# Reshaping a nanobody against a stress responsive A/B barrel protein

The starting design is a 124-residue nanobody that lays its binding loops across a mostly helical patch of the target, a stress responsive A/B barrel domain protein from Eubacteriales. Every structure and binding outcome here is computed, and none has been tested experimentally.

Target sequence: MYPLFGIINIEITLRGDVKVIKHIILWNFQEGKGSEEDKLKIKNELEGLKDKIPGIIKIEVVTTPIAGSNADIMLNSTFESIEDLNNYQVHEEHIKVAEFVRSITCNRMCMDFFSVDD

Starting nanobody: QVQLVESGGGLVQPGGSLRLSCAASGFTFKLSFMNWVRQPPGKGLEWVSGISPLLGYTTYADSVEGRFTIIRDNDKKMVYLQMTSLKTEDTAVYYCARELDIYITNNLDGLEVEGQGTQVTVSS

Structure prediction before any mutation:
Amino acid sequence: MYPLFGIINIEITLRGDVKVIKHIILWNFQEGKGSEEDKLKIKNELEGLKDKIPGIIKIEVVTTPIAGSNADIMLNSTFESIEDLNNYQVHEEHIKVAEFVRSITCNRMCMDFFSVDD
Amino acid sequence: QVQLVESGGGLVQPGGSLRLSCAASGFTFKLSFMNWVRQPPGKGLEWVSGISPLLGYTTYADSVEGRFTIIRDNDKKMVYLQMTSLKTEDTAVYYCARELDIYITNNLDGLEVEGQGTQVTVSS
Repeated sequence: MYPLFGIINIEITLRGDVKVIKHIILWNFQEGKGSEEDKLKIKNELEGLKDKIPGIIKIEVVTTPIAGSNADIMLNSTFESIEDLNNYQVHEEHIKVAEFVRSITCNRMCMDFFSVDD
Repeated sequence: QVQLVESGGGLVQPGGSLRLSCAASGFTFKLSFMNWVRQPPGKGLEWVSGISPLLGYTTYADSVEGRFTIIRDNDKKMVYLQMTSLKTEDTAVYYCARELDIYITNNLDGLEVEGQGTQVTVSS
């Protein structure tokens, strides 16, 4: 039996993958909405939340789908943790932007999932 | 505890007006989407109107648009429903409700109805 005195148990901590939260939203514009001014405002207001709310790693709004798309606008965002995403959703700055977005959009689809860091 | 207390109902003739009030407590009112729903006699709940917390965007059921106005006062934690041009079809118990999920709109499933409601009766 090999003596355990010489065993320094090197516990290999798995540090490979940092899990982040992806928060992906798709919408359509309501009938008669979705002007270039509307698109610019949604993009600027949502993307500007990165400077106002902690825990946002990345936030991007796409207003230019290619032909064949059935969604008009996408939020592509990444959060450090579920706690950060939860805090974001109830944050006053997010609520202010959300009530505007909600006033001109419809057919909201949301996918939240864990992802490997990027 | 969340509490929603409705008042201001009564008996009114067709074409008449009423203003309903809702006093709210026990939650962060200024960040909550607020709604009115109603229950006509012998029927289920139906959504009437909603108002956003900060910018005050309003929505209305087709059956009441142009006749009802939803109003909020964040300082007093109050929601109102100003009703005009009332019809017999508007007879119902009216409830205010907060939205539990800001992404469920015009849908009863996302609403918290806690109060006793206030009776509106439109009859000649």

Numbering runs sequentially along each chain, without an antibody scheme. Target Glu99 sits at the centre, hydrogen bonded to binder Ser52 and the backbone at Leu54 and Leu55, with Phe33, Pro53 and Tyr57 gathered around it. To one side, binder Leu31 rests on target Glu92. To the other, target Arg102 forms a salt bridge with the binder's own Glu99 and meets binder Phe33, Ile102 and Thr105, while binder Tyr103 reaches target His94 and Arg108.

## Round 1: Leu55 to Lys, Ile102 to Trp

With lysine in place of binder Leu55 and tryptophan in place of Ile102, predicted binding weakens. Lys55 keeps the contacts with target Glu99 but leaves Lys96. Trp102 gives up target Ile95 and the backbone hydrogen bond to Arg102, settling on target Tyr2. The pose shifts, and binder Tyr103 loses its hydrogen bond to target His94. The indole may be too bulky, though either replacement could be responsible.

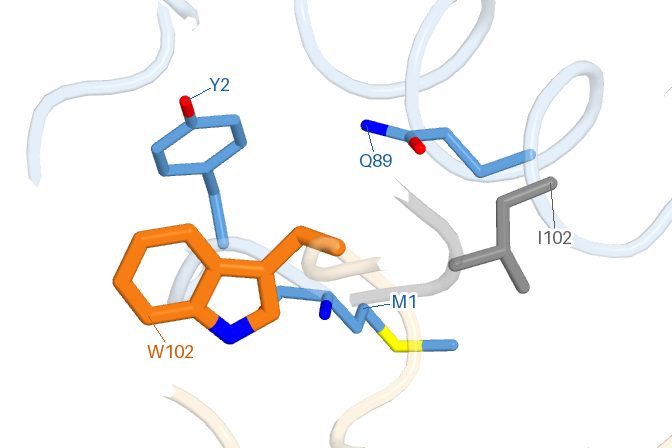
Tryptophan in place of Ile102 near target Met1, Tyr2 and Gln89, with the old binder laid onto the new pose (old side chain gray, new orange, target blue). Here and below, any dashes link polar atoms that lie close in one sampled model; the text goes by what most predictions agree on, which may be fewer bonds.

## Round 2: Leu31 to Lys, Pro53 to His

Given lysine in place of Leu31 and histidine in place of Pro53, the binder is predicted to lose much of its starting affinity. The original residues lean on target Glu92 and Glu99, respectively. Lysine might seem a natural partner for Glu92, but the variant has no reliable placement from which to read new contacts.

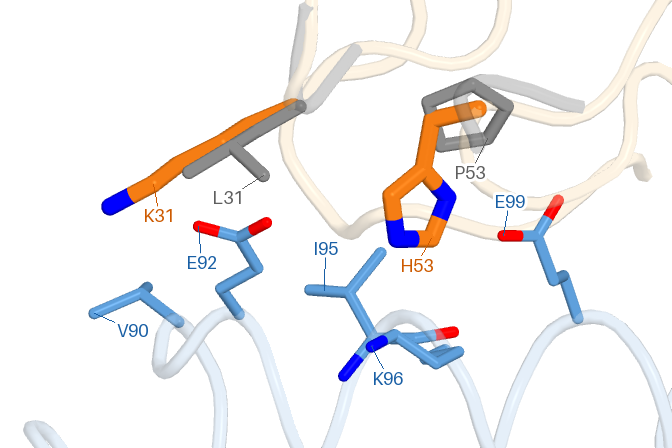
Binder Lys31 and His53, overlaid on the earlier pose, near target Glu92, Ile95 and Glu99.

## Round 3: Ser52 to Asn, Leu55 to His

Here the binder takes asparagine in place of Ser52 and histidine in place of Leu55, and modelled binding worsens sharply. Both original residues hydrogen bond to target Glu99 and pack against it. No convincing complex emerges, perhaps because the snug fit around that carboxylate cannot accommodate the new shapes.

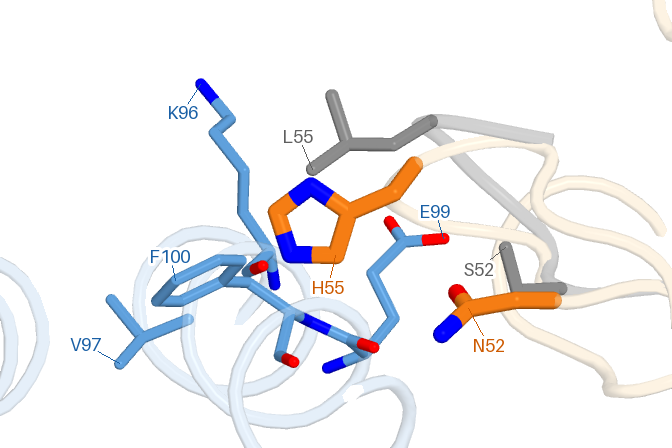
Binder Asn52 and His55, overlaid on the earlier pose, near target Lys96, Glu99 and Phe100.

## Round 4: Leu54 to His, Ile102 to Tyr

Predicted binding with histidine in place of binder Leu54 and tyrosine in place of Ile102 is greatly reduced. Both original side chains touch target Ile95, and Leu54 also covers target Lys96. More polar rings may suit that greasy surface poorly, but the pose is too uncertain to tell.

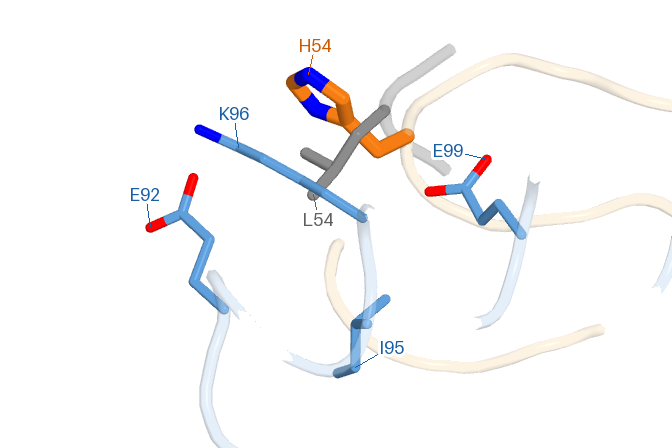
Histidine in place of Leu54, beside target Glu92, Ile95, Lys96 and Glu99.

## Round 5: Leu55 to Lys, Gly56 to Asp

This variant carries lysine in place of binder Leu55 and aspartate in place of Gly56, and its computed binding is far weaker than that of the starting design. Leu55 lies against target Lys96 and Glu99, while Gly56 only grazes that glutamate. The variant finds no settled position. Each replacement could bring like charges together, and losing glycine may also strain the turn.

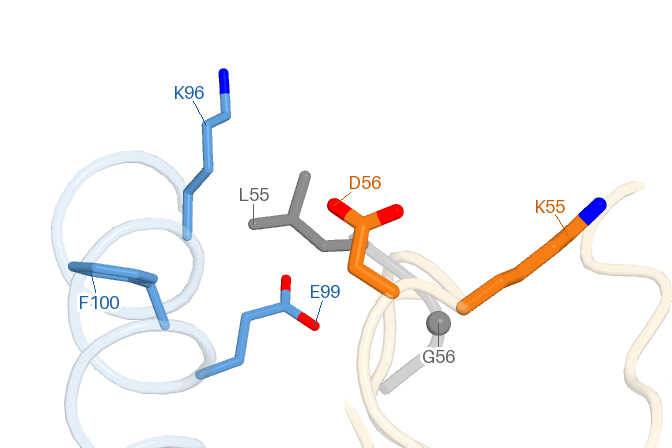
Binder Lys55 and Asp56, overlaid on the earlier pose, near target Lys96, Glu99 and Phe100.

## Round 6: Ser52 to Pro, Leu54 to Lys

The binder with proline in place of Ser52 and lysine in place of Leu54 is expected to lose a great deal of affinity. It cannot be placed with confidence. Proline lacks serine's hydroxyl for target Glu99, and lysine brings charge to where leucine covers target Ile95 and Lys96, so both are plausible causes.

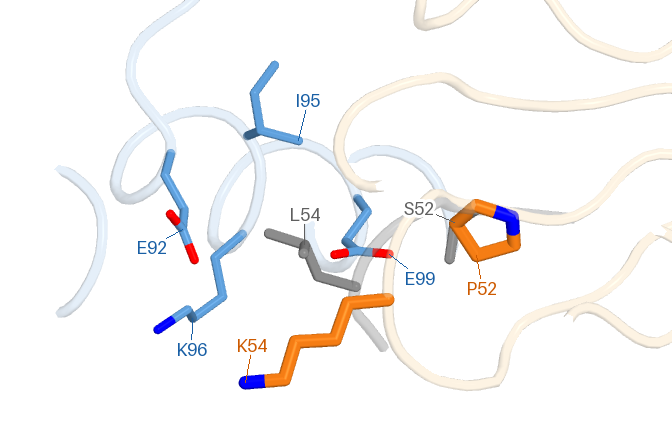
Binder Pro52 and Lys54, overlaid on the earlier pose, near target Ile95, Lys96 and Glu99.

## Round 7: Leu31 to Glu, Phe33 to Leu, Pro53 to Asn

When the binder has glutamate in place of Leu31, leucine in place of Phe33 and asparagine in place of Pro53, its predicted grip weakens severely. The original trio spans target Glu92, Glu99 and Arg102, and no dependable arrangement succeeds it. Repulsion from Glu92 or loss of the aromatic ring could contribute.

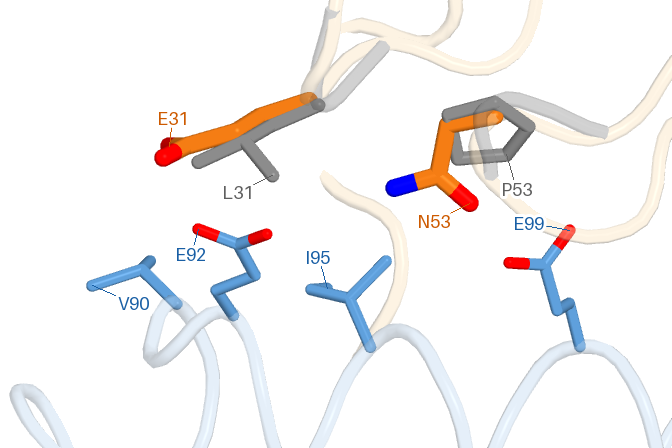
Binder Glu31 and Asn53, overlaid on the earlier pose, near target Glu92, Ile95 and Glu99.

## Round 8: Lys30 to Arg, Leu54 to Phe

With arginine in place of Lys30 and phenylalanine in place of Leu54, the binder shows a predicted gain in affinity over the starting design. Lys30 hardly reaches target Glu92, whereas Arg30 forms a salt bridge with it. Phe54 preserves leucine's contacts with target Ile95 and Lys96 and the backbone bond to Glu99, and now packs against Glu99 too, as binder Pro53 lets go of it. Either replacement could explain the gain, and both carry forward.

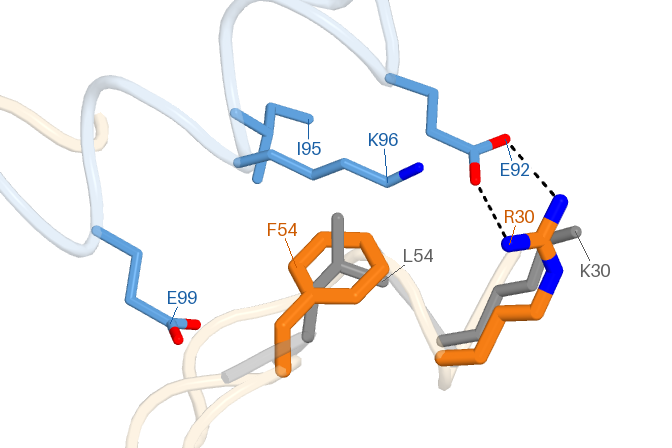
Binder Arg30 and Phe54 beside target Glu92, Ile95, Lys96 and Glu99.

## Round 9: Gly56 to Lys, Ile102 to Phe, Thr105 to Gly

The binder next takes lysine in place of Gly56, phenylalanine in place of Ile102 and glycine in place of Thr105, and modelled binding falls below the best design so far. Position 56 still only brushes target Glu99. Phe102 spreads over target Gln89, His94, Ile95 and Ala98 but loses the backbone bond to Arg102, which binder Gly105 also leaves. Binder Leu55 picks up target Phe100, and binder Tyr57 slips off target Glu99. The added packing may not repay the lost hydrogen bond.

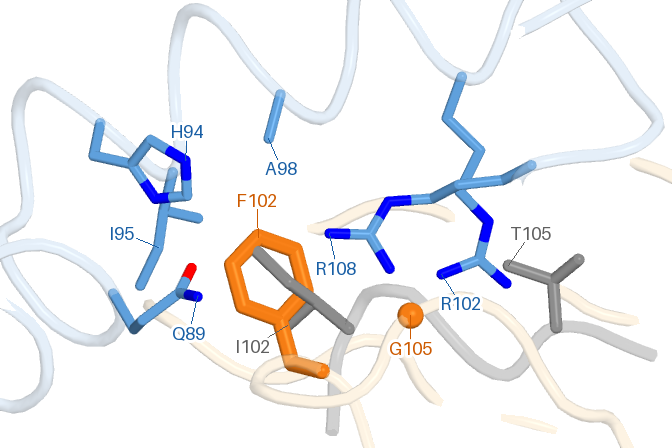
Binder Phe102 and Gly105 with target Gln89, His94, Ile95, Ala98 and Arg102.

## Round 10: Glu99 to Arg, Tyr103 to Trp

Computed binding with arginine in place of binder Glu99 and tryptophan in place of Tyr103 is much reduced. The glutamate pairs with target Arg102, and the tyrosine meets target His94 and Arg108. No trustworthy pose remains. Turning a salt bridge into two facing arginines is the obvious suspect, although it is not tested alone.

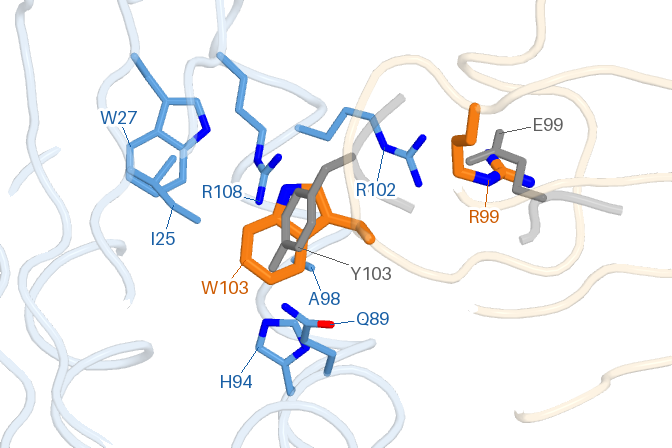
Binder Arg99 and Trp103 with target His94, Arg102 and Arg108.

## Round 11: Ser52 to Pro, Glu99 to Asp, Tyr103 to Lys

This binder has proline in place of Ser52, aspartate in place of Glu99 and lysine in place of Tyr103, and its predicted binding is far weaker than that of the best design so far. Its position is unresolved. The hydroxyl serving target Glu99 is gone, aspartate may fall short of target Arg102, and lysine could be repelled by target Arg108.

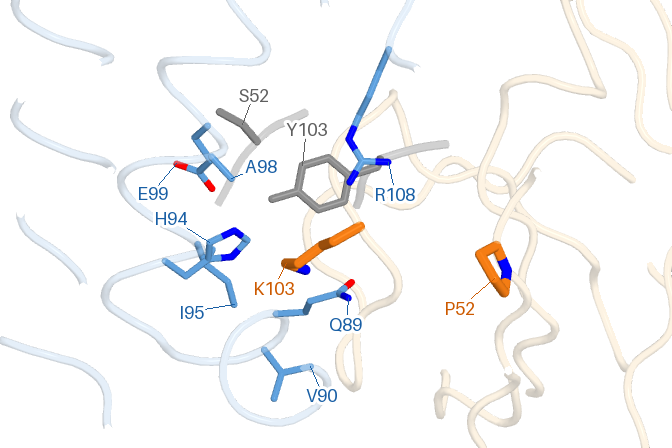
Binder Pro52 and Lys103 with target His94, Glu99 and Arg108.

## Round 12: Arg30 to Asp, Leu31 to Ile

The variant with aspartate in place of binder Arg30 and isoleucine in place of Leu31 is expected to lose affinity. Asp30 gives up the salt bridge and finds no lasting partner, while Ile31 touches target Ile95 instead of Glu92. Both positions thus release target Glu92, which probably accounts for the loss.

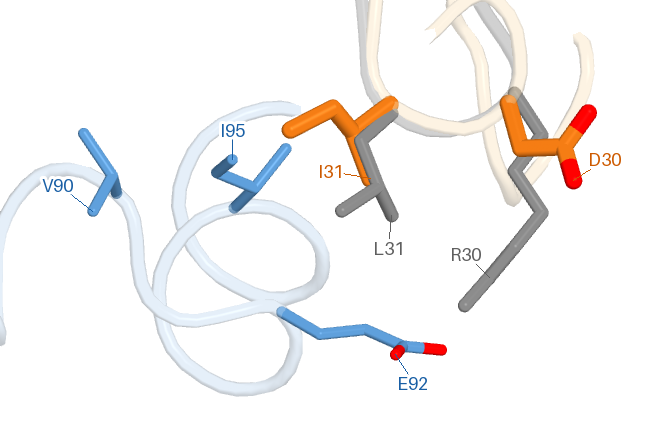
Binder Asp30 and Ile31 near target Val90, Glu92 and Ile95.

## Round 13: Ser52 to Phe, Ile102 to Pro

With phenylalanine in place of binder Ser52 and proline in place of Ile102, the modelled interaction weakens drastically. No clear binding mode survives. A phenyl ring cannot supply serine's hydrogen bond to target Glu99, and proline may distort the backbone that bonds to target Arg102.

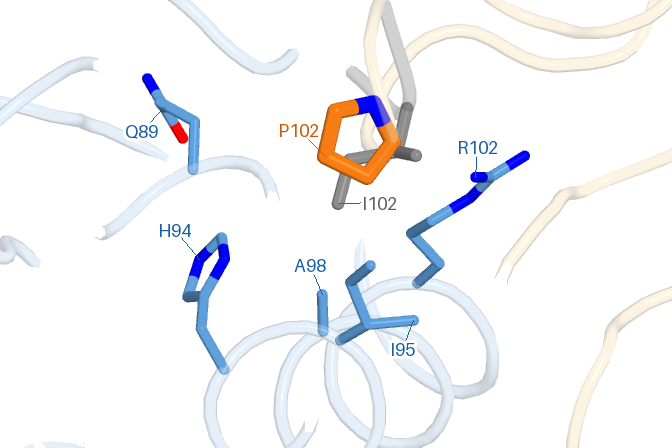
Proline in place of Ile102, near target Ile95, Ala98 and Arg102.

## Round 14: Tyr103 to Gly, Gly110 to Asn

Given glycine in place of Tyr103 and asparagine in place of Gly110, the binder gains predicted affinity over the best design so far. Tyrosine's hydrogen bond to target His94 and its packing against His94 and Arg108 give way to a backbone hydrogen bond to Arg108. Binder Ile102 also regains its starting contact with target Ile95. Perhaps the loop seats better without the ring, though binder Asn110, which has no stable target contact, could help indirectly. Both replacements are kept.

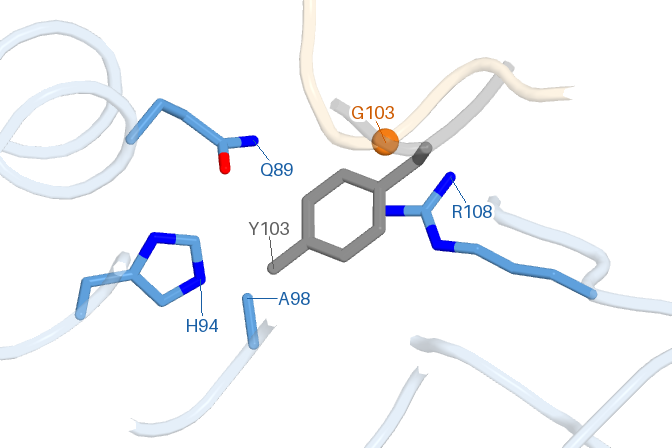
Glycine in place of Tyr103, near target Gln89, His94, Ala98 and Arg108.

## Round 15: Phe33 to Gln, Ser52 to Arg

Here the replacements are glutamine in place of binder Phe33 and arginine in place of Ser52, and computed binding worsens steeply. The variant has no credible pose. It lacks the ring spanning target Glu99 and Arg102, and arginine, although complementary in charge to that glutamate, is probably too long for serine's niche.

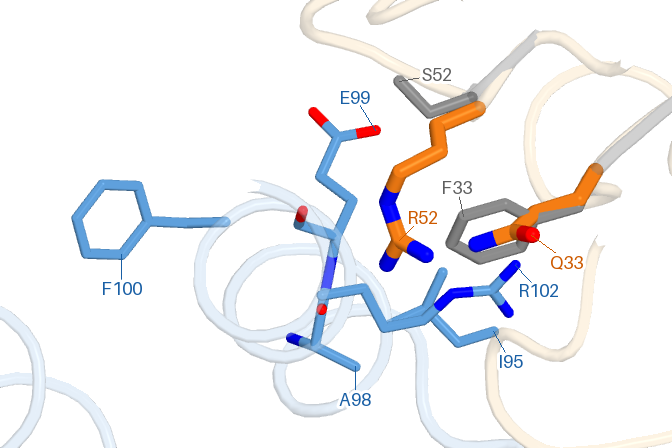
Binder Gln33 and Arg52, overlaid on the earlier pose, near target Glu99 and Arg102.

## Round 16: Arg30 to Asn, Leu31 to Glu, Phe54 to Thr

Predicted binding with asparagine in place of binder Arg30, glutamate in place of Leu31 and threonine in place of Phe54 is greatly reduced. In the best design so far, all three touch target Glu92, and Phe54 extends over target Ile95, Lys96 and Glu99. The new contacts cannot be established, but removing a positive charge and hydrophobic cover while adding an acid near Glu92 is likely costly.

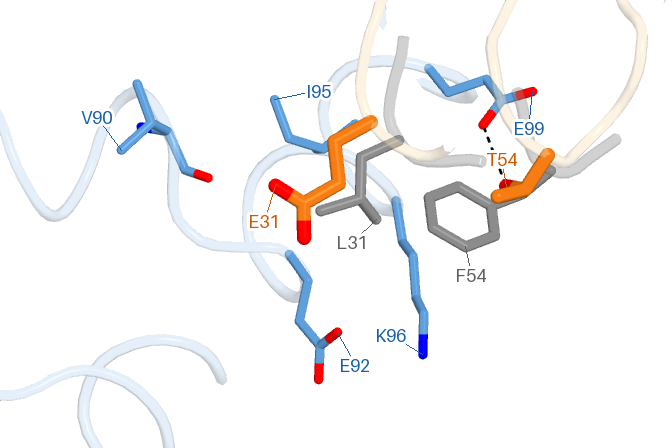
Binder Glu31 and Thr54 with target Glu92, Ile95, Lys96 and Glu99.

## Round 17: Thr28 to Glu, Thr105 to Gly, Asn107 to Asp

This variant carries glutamate in place of binder Thr28, glycine in place of Thr105 and aspartate in place of Asn107, and its predicted binding is stronger than that of the best design so far. The contacts do not explain why. Positions 28 and 107 make no consistent target contact before or after, and Gly105 merely skims target Arg102, against which threonine packs. All three replacements are kept.

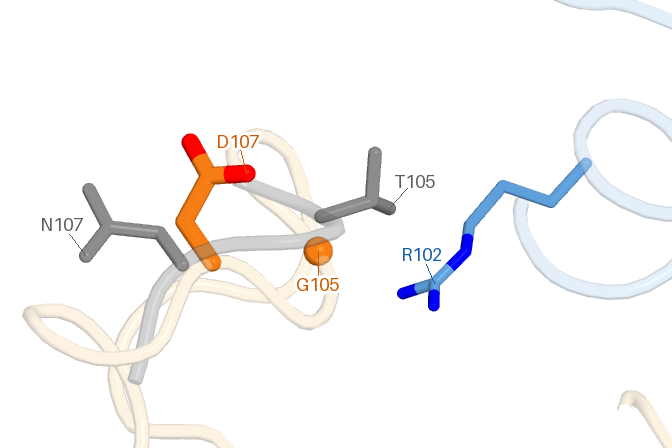
Binder Gly105 and Asp107 with target Arg102.

## What the target wants from a binder

The round 17 design is the best overall, with a confidently modelled interface and far better predicted binding than the start. Its replacements are Glu28, Arg30, Phe54, Gly103, Gly105, Asp107 and Asn110.

Final nanobody: QVQLVESGGGLVQPGGSLRLSCAASGFEFRLSFMNWVRQPPGKGLEWVSGISPFLGYTTYADSVEGRFTIIRDNDKKMVYLQMTSLKTEDTAVYYCARELDIGIGNDLDNLEVEGQGTQVTVSS

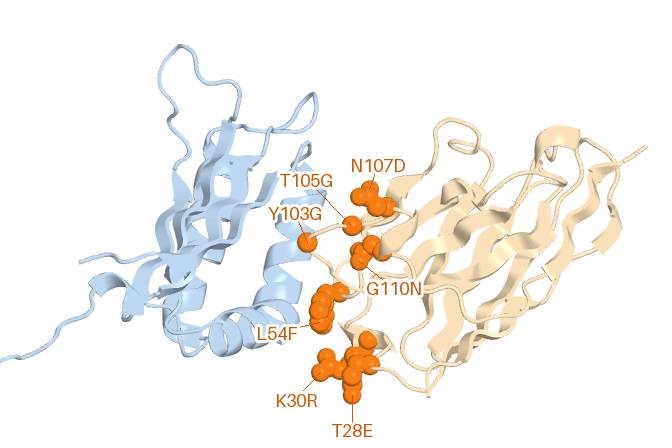
The whole final complex, with the target pale blue, the binder pale orange and side chains that differ from the start as orange spheres.

The predictions favor enclosing target Glu99 with a small hydrogen-bonding serine at binder position 52, backbone bonds from 54 and 55, and the rings of Phe33 and Tyr57. Along target Glu92, Ile95 and Lys96, they favor a long positive side chain at binder position 30, leucine at 31 and a broad hydrophobic ring at 54. Target Arg102 is best served by binder Glu99 and the backbone of Ile102, whose side chain covers target Ile95. Glycine at binder position 103 appears to let the main chain reach target Arg108, and threonine at 105 is dispensable.

The predictions disfavor variants that replace binder Ser52, put polar or charged side chains at 31, 33 or 53 through 56, shorten or reverse the acid at 99, or bring a ring to 102. Every round changes several residues together, so these preferences are inferred from combinations.